# Mutating a nanobody against a DUF3168 protein

The target is a DUF3168 domain-containing protein from Desulfovibrionaceae, possibly a single domain of it.

Target sequence: MLTLASAVDFETALLRTLREDAGLSALVGNKVFPLAIPAGNYLPCVTFQRLGGRPANTLAGPSGLEEIDLLIDAWARDYHEAKAVAKAVRAAMPPSGPWFSAHLIEDQDLYEDGTNYFRVNMEFKVWFLETE

Starting nanobody, numbered sequentially: QVQLVESGGGLVQAGGSLRLSCAASGSISNLFAMGWYRQAPGKQRELVAAIFAGGGTEYADSVKGRFTISRDNAKNTVYLQMNSLKPGDTAVYYCNLILVGATSYSLYWGQGTQVTVSS

Structure prediction before any mutation:
Amino acid sequence: MLTLASAVDFETALLRTLREDAGLSALVGNKVFPLAIPAGNYLPCVTFQRLGGRPANTLAGPSGLEEIDLLIDAWARDYHEAKAVAKAVRAAMPPSGPWFSAHLIEDQDLYEDGTNYFRVNMEFKVWFLETE
Amino acid sequence: QVQLVESGGGLVQAGGSLRLSCAASGSISNLFAMGWYRQAPGKQRELVAAIFAGGGTEYADSVKGRFTISRDNAKNTVYLQMNSLKPGDTAVYYCNLILVGATSYSLYWGQGTQVTVSS
């Protein structure tokens, strides 16, 4: 029988962090989705996308530390609601969470003509320690 | 400038227990995690257990249920309680401290402490 890897990966840690945050869940419930908003009526919601990652290796071998570039979008039908969701996302993404450390690098307010959705795009630098 | 000092290693029979300690000194800011790694002869150093600044812990599958990482509430000291030791746990155990900023990181290592588990 092969040894199974650690159960906690970054996506699992991120989803737990966002969905369990009281401030954010009060606005979006559990509507946190990878990549895209599902078909149907899901606004307001949050989507996320891992853009890439780089291991922090040592001379003695892998450290397990990973530097991740992460996008998080706050979506709503109203501009002020999108901004409120974005503020709650930033509050939920603390620099010293239990699984990862996240730092807001850049954000941008957007309007999506095709859907008439308001969107706040947030780029985070994330440090995640893999225990495998 | 951070220094890490491990203690608690030694020789133990299979099934026995050891408790490792790691004291960190110096200027510590932006702490992400402290942890224990181990390296057996001819093998790569592997992460054994980590405790995060926020309090969460993670373990390698090979030690889950047998090892417990903990941190002194006064901070800057981490422990590894190793129970039900097996010969395969024989290695040099290294304490590690990880600091992270928005765009940079630092890794600090102790000098290591030998753990030898005899059958």

All structures and binding outcomes here are computed predictions, not measurements.

## 1. F52→W + S104→L

Binder F52, in CDR2, rests against target P98, W99 and L129, while S104 in CDR3 grazes target W127. In the model, the pair seems to diminish affinity.

W52 adds hydrogen bonds to the target's P98 and W99 backbone, and L104 stays peripheral. However, binder L47 and I98 lose target L129, and W109 loses target T58. The bigger ring may displace the binder, so the starting sequence remains the working design.

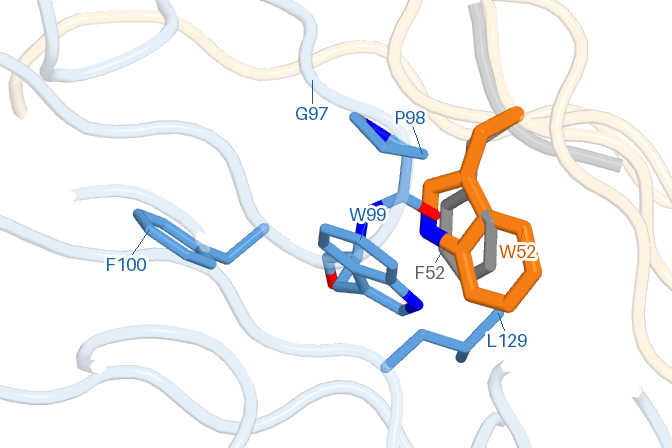
F52→W beside target P98, W99 and L129, with the old side chain gray, the new one orange and the target blue. In every panel, a dashed line is a polar contact in that particular model; the discussion ignores those that don't recur across predictions.

## 2. F52→R + G54→A

These replace the same ring and a CDR2 glycine skimming target S96 and G97. The predicted outcome for target engagement is a loss.

The model cannot place this candidate reliably. Charged arginine plausibly suits the nonpolar patch poorly, though alanine may contribute.

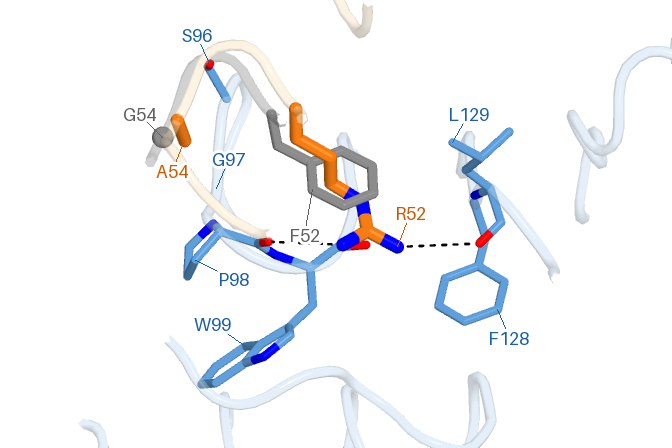
F52→R and G54→A near target S96, G97, P98, W99 and L129.

## 3. F52→T + V100→E

Alongside F52, this changes binder V100, which leans on target W127 from CDR3. With both mutations, the binder is predicted to bind far less tightly.

No dependable pose emerges. Shrinking one hydrophobic contact and charging another could each be costly.

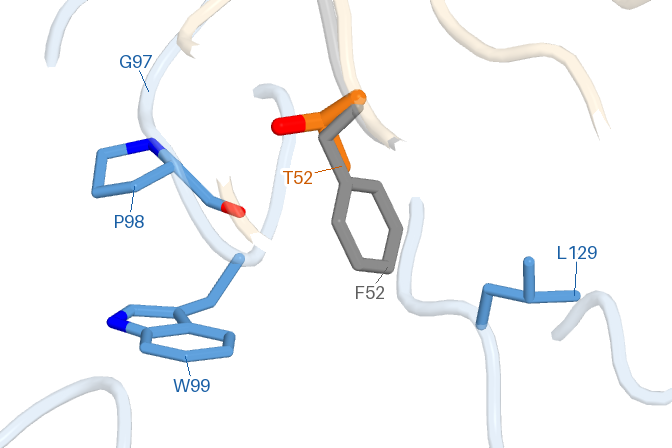
F52→T, overlaid on the earlier design's pose, near target P98, W99 and L129.

## 4. G54→L + Y59→S

Both CDR2 residues are marginal, with G54 near target S96 and G97, and Y59 near target T131. What the pair produces is essentially unaltered predicted binding.

L54 still only brushes the target and S59 has no steady contact, which may explain the indifference. Binder L107 picks up target T58 and S63, but the working design stays.

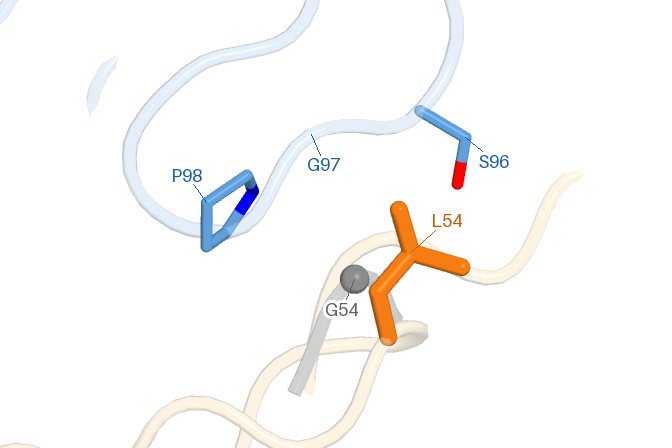
G54→L beside target S96, G97 and P98.

## 5. A53→S + Y105→P

Binder A53 grazes target S96, while Y105 in CDR3 lies against target A56, L65 and W127. As far as predicted binding goes, the pair is severely detrimental.

The pose becomes uncertain. Proline is the likelier cause, since it removes a broad aromatic surface and constrains the loop.

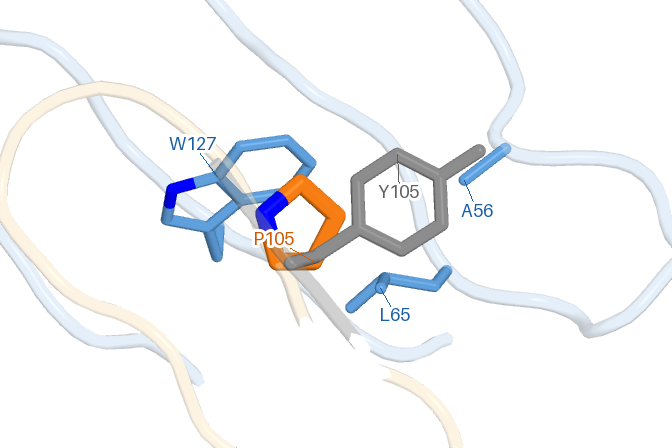
Y105→P near target A56, L65 and W127.

## 6. A50→L + F52→S

Binder A50 sits at the edge of target L129, which F52 also contacts. Set against the working design, this candidate is a much weaker binder in the model.

There is no trustworthy pose. Serine probably leaves the nonpolar patch uncovered, and leucine may crowd its surroundings.

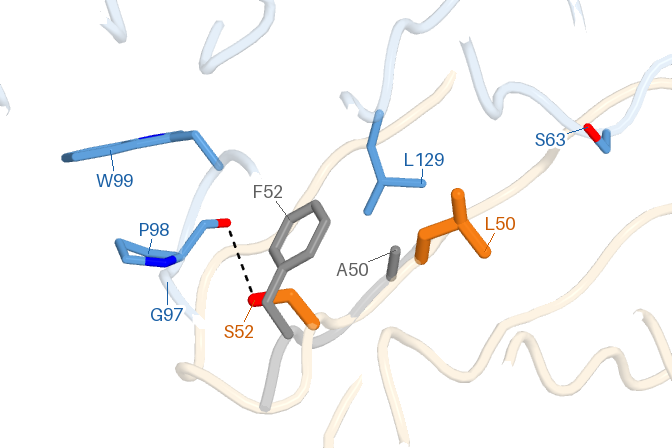
F52→S and A50→L near target S63, P98, W99 and L129.

## 7. Y59→W + G101→T

Binder Y59 only brushes target T131, and the backbone of G101 in CDR3 hydrogen-bonds to target W127. Together, the mutations seem to enhance predicted affinity.

W59 reaches T3 near the target's N-terminus, and T101 keeps the backbone bond, although binder E58 and W109 lose target W99 and T58, respectively. Extra reach or a stiffer CDR3 could be responsible. Both mutations enter the working design.

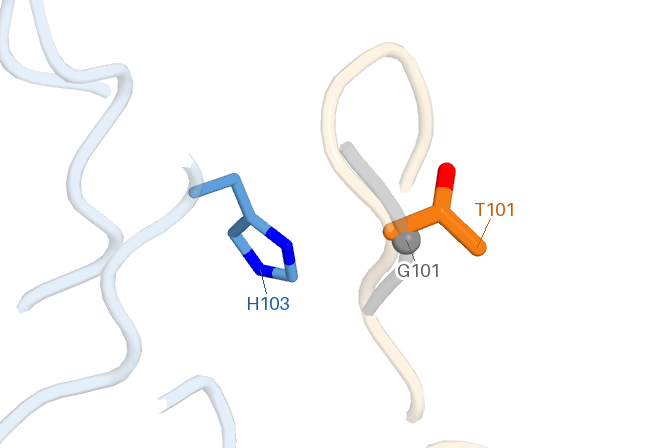
G101→T beside target H103.

## 8. G56→P + I98→Y

Binder G56 in CDR2 skims target P98, while I98 in CDR3 contacts target L65 and L129. The computed outcome for engagement is a large loss.

P56 now meets target P98. Y98 keeps both leucines and hydrogen-bonds to the target's S63 backbone, but binder Y37 loses its own bond there. Tyrosine may displace that framework anchor, or proline may strain CDR2.

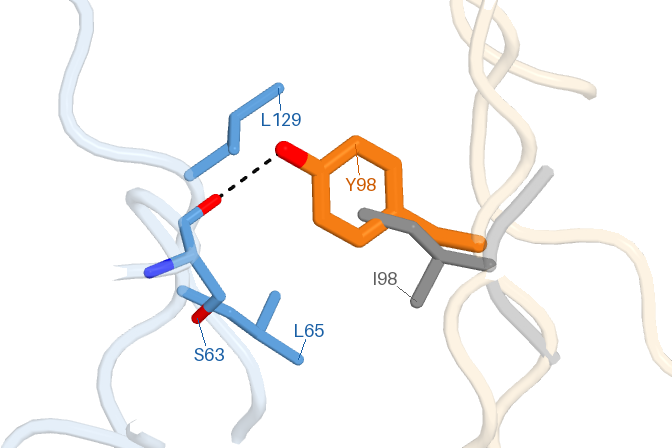
I98→Y among target S63, L65 and L129.

## 9. T101→K + S104→D

Binder T101 bonds to target W127 through its backbone, and S104 grazes the same residue. With these mutations, the modelled binder appears to hold on about as tightly.

Both interactions persist, and binder W59 gains target L4. The charges are probably tolerated because neither side chain is closely engaged. Neither is carried forward.

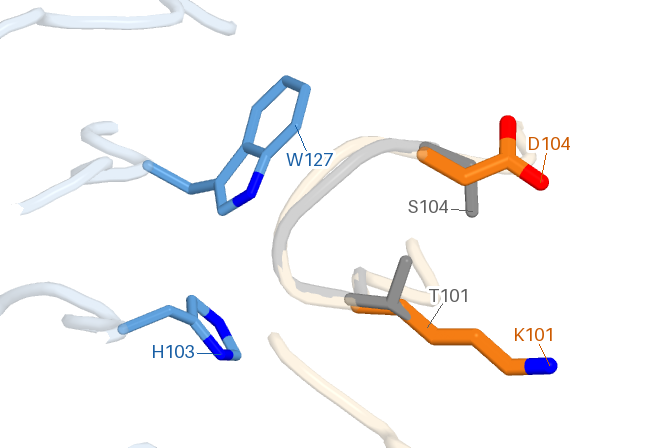
T101→K and S104→D near target H103 and W127.

## 10. F32→V + S104→R

Binder F32 in CDR1 nestles among target L65, F100, S101, W127, F128 and L129, whereas S104 is peripheral. What the pair produces is far weaker predicted binding.

The model finds no convincing placement. Valine is probably too small to fill this largely hydrophobic site.

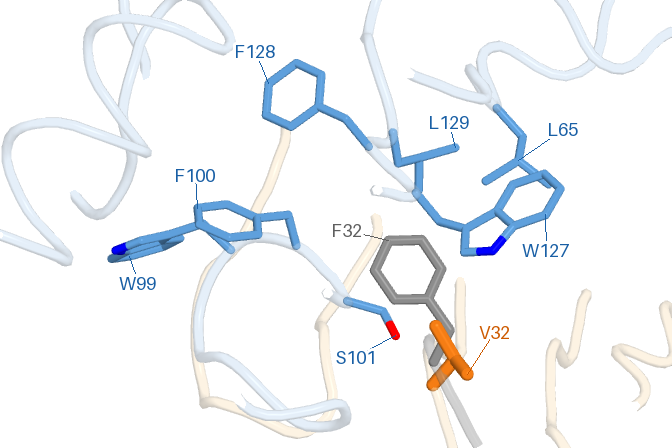
F32→V, overlaid on the earlier design's pose, among target L65, F100, W127, F128 and L129.

## 11. E58→R + T101→G

Binder E58 in CDR2 touches target T131 and hydrogen-bonds to its backbone, while T101 bonds to target W127. For predicted binding, the combination is detrimental.

R58 still touches T131 but bonds to the target's A7 backbone instead. G101 bonds to target H103 as well as W127. These contacts don't explain the loss, though glycine may loosen CDR3.

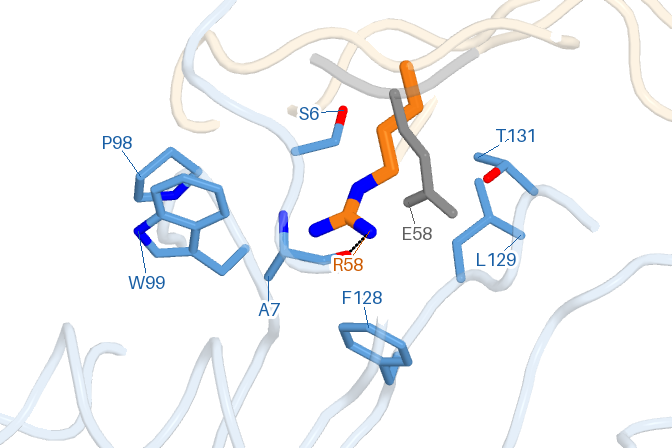
E58→R near target S6, A7, L129 and T131.

## 12. E58→R + S104→Q

The glutamate at target T131 changes again, now with the serine bordering target W127. Against the working design, this candidate is a stronger predicted binder.

R58 hydrogen-bonds to the backbone of target V8 and L129, linking the target's two ends, while Q104 stays marginal. Arginine's reach and hydrogen-bond donors plausibly help. The contrast with candidate 11 hints that T101 matters, but position 104 also differs. Both mutations are kept.

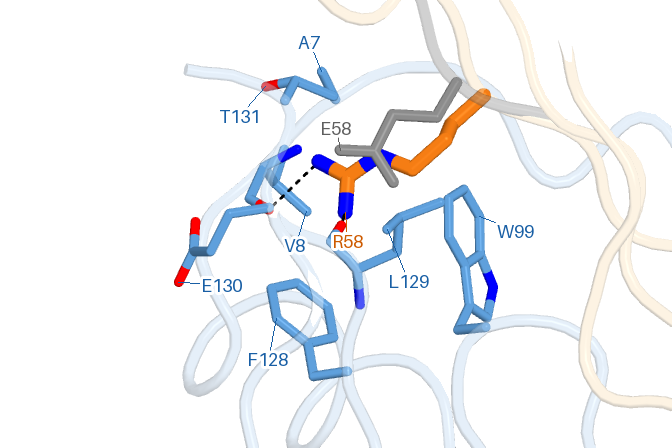
E58→R among target A7, V8, L129 and T131.

## 13. F52→I + L107→I

Binder F52 now contacts target P98 and L129, and L107 in CDR3 lies against target T58 and S63. The pair seems to enhance affinity in the model.

I52 preserves those contacts, suggesting that a hydrophobic side chain of moderate size suffices. I107 extends to target A56 and L65, while framework W109 hydrogen-bonds to target T58 and touches A60. Closer packing may explain the gain, and both mutations are kept.

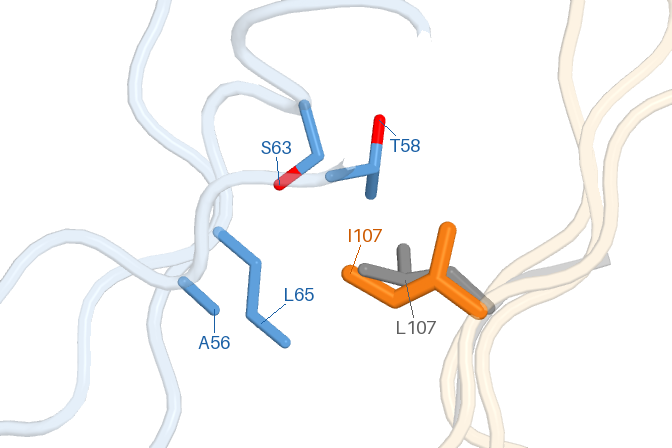
L107→I against target A56, T58, S63 and L65.

## 14. G54→L + W59→L

Binder G54 skims target S96, G97 and P98, while W59 now makes backbone hydrogen bonds with target S6. The predicted outcome for engagement is a large loss.

L54 settles against S96 and G97, but L59 loses the S6 bonds and merely grazes target L4. Binder G56 also loses its backbone bond to target P98. Candidate 4 tolerated mutations at both positions, so CDR2 may have become more sensitive with its closer fit.

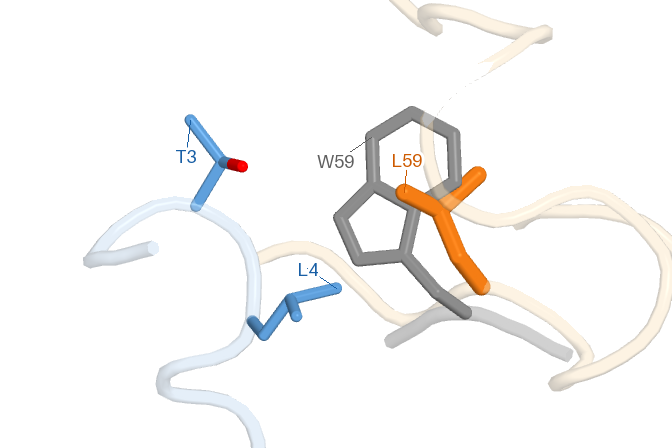
W59→L near target T3 and L4.

## 15. F32→S + G55→V

Binder F32 fills the site around target L65, F100 and W127, and G55 in CDR2 brushes target L2 and P98. With this pair, the binder is expected to bind far less tightly.

No reliable pose is found. Small, polar serine likely leaves the site empty, and valine could distort the glycine-rich loop.

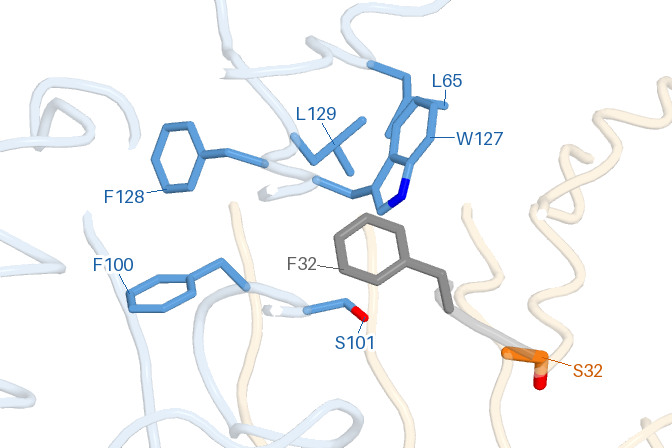
F32→S, overlaid on the earlier design's pose, among target L65, F100, W127 and L129.

## 16. F32→V + A50→P

This changes the same CDR1 ring and the alanine bordering target L129. What the pair produces is much weaker computed binding.

Placement is again uncertain. Proline may disrupt the binder's strand, but a second large loss with V32 points toward the missing ring.

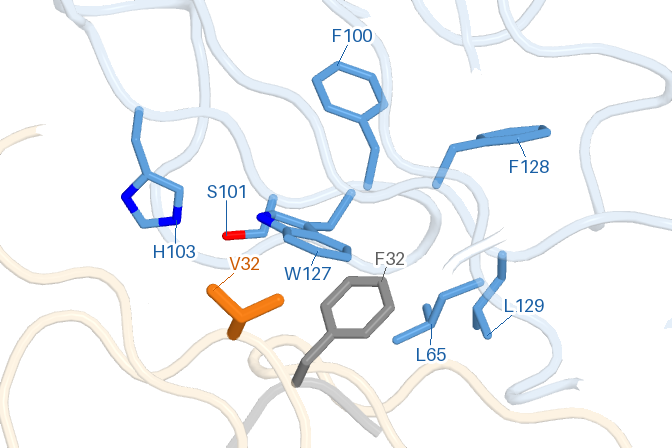
F32→V among target L65, F100, H103, W127 and L129.

## 17. F32→Y + A102→G

Binder F32's neighbours include target W127, while A102 in CDR3 rests on target H103. As far as modelled binding goes, the pair is detrimental.

Y32 keeps most of the site and hydrogen-bonds to the backbone of target W99 and L129, but loses W127. G102 trades packing on H103 for a backbone bond. The new bonds may not repay the lost nonpolar contact.

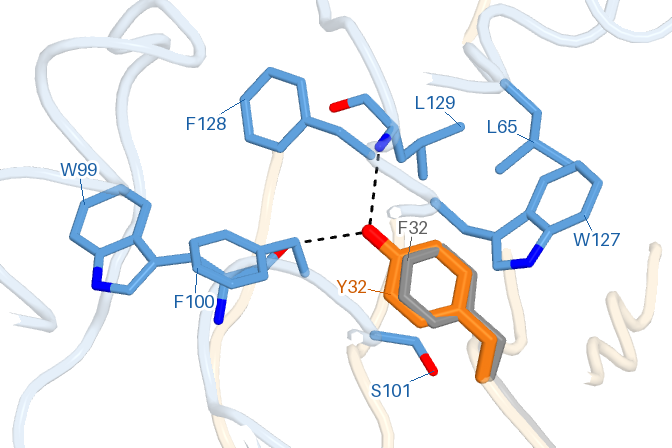
F32→Y among target L65, W99, F100, W127 and L129.

## What the predictions favor for this target

The best design is candidate 13, carrying F52→I + E58→R + Y59→W + G101→T + S104→Q + L107→I. It is predicted to bind far better than the start, with a confidently modelled interface.

Final sequence: QVQLVESGGGLVQAGGSLRLSCAASGSISNLFAMGWYRQAPGKQRELVAAIIAGGGTRWADSVKGRFTISRDNAKNTVYLQMNSLKPGDTAVYYCNLILVTATQYSIYWGQGTQVTVSS

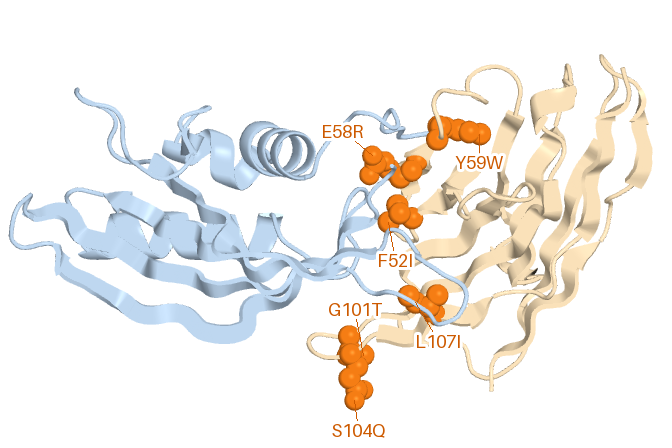
The final complex, with the target pale blue, the binder pale orange and mutated side chains as orange spheres.

Every candidate changes two residues, so individual credit is inferred. The predictions favor a hydrophobic centre over target L65, W127 and L129, with phenylalanine at binder 32, tyrosine at 105, and aliphatic side chains at 52, 98, 100 and 107.

Hydrogen bonds surround that centre. Binder T57, R58, W59 and D61 engage the target's N-terminal segment, and the backbones of G56 and T101 bond to target P98 and W127. Framework Y37 and W109 hold target S63 and T58.

Binder position 104 appears permissive. The predictions argue against shrinking F32, putting polar residues or tryptophan at 52, shrinking W59 once it engages, and adding prolines at the interface. Extra hydrogen bonds are not favored when they cost existing anchors or packing.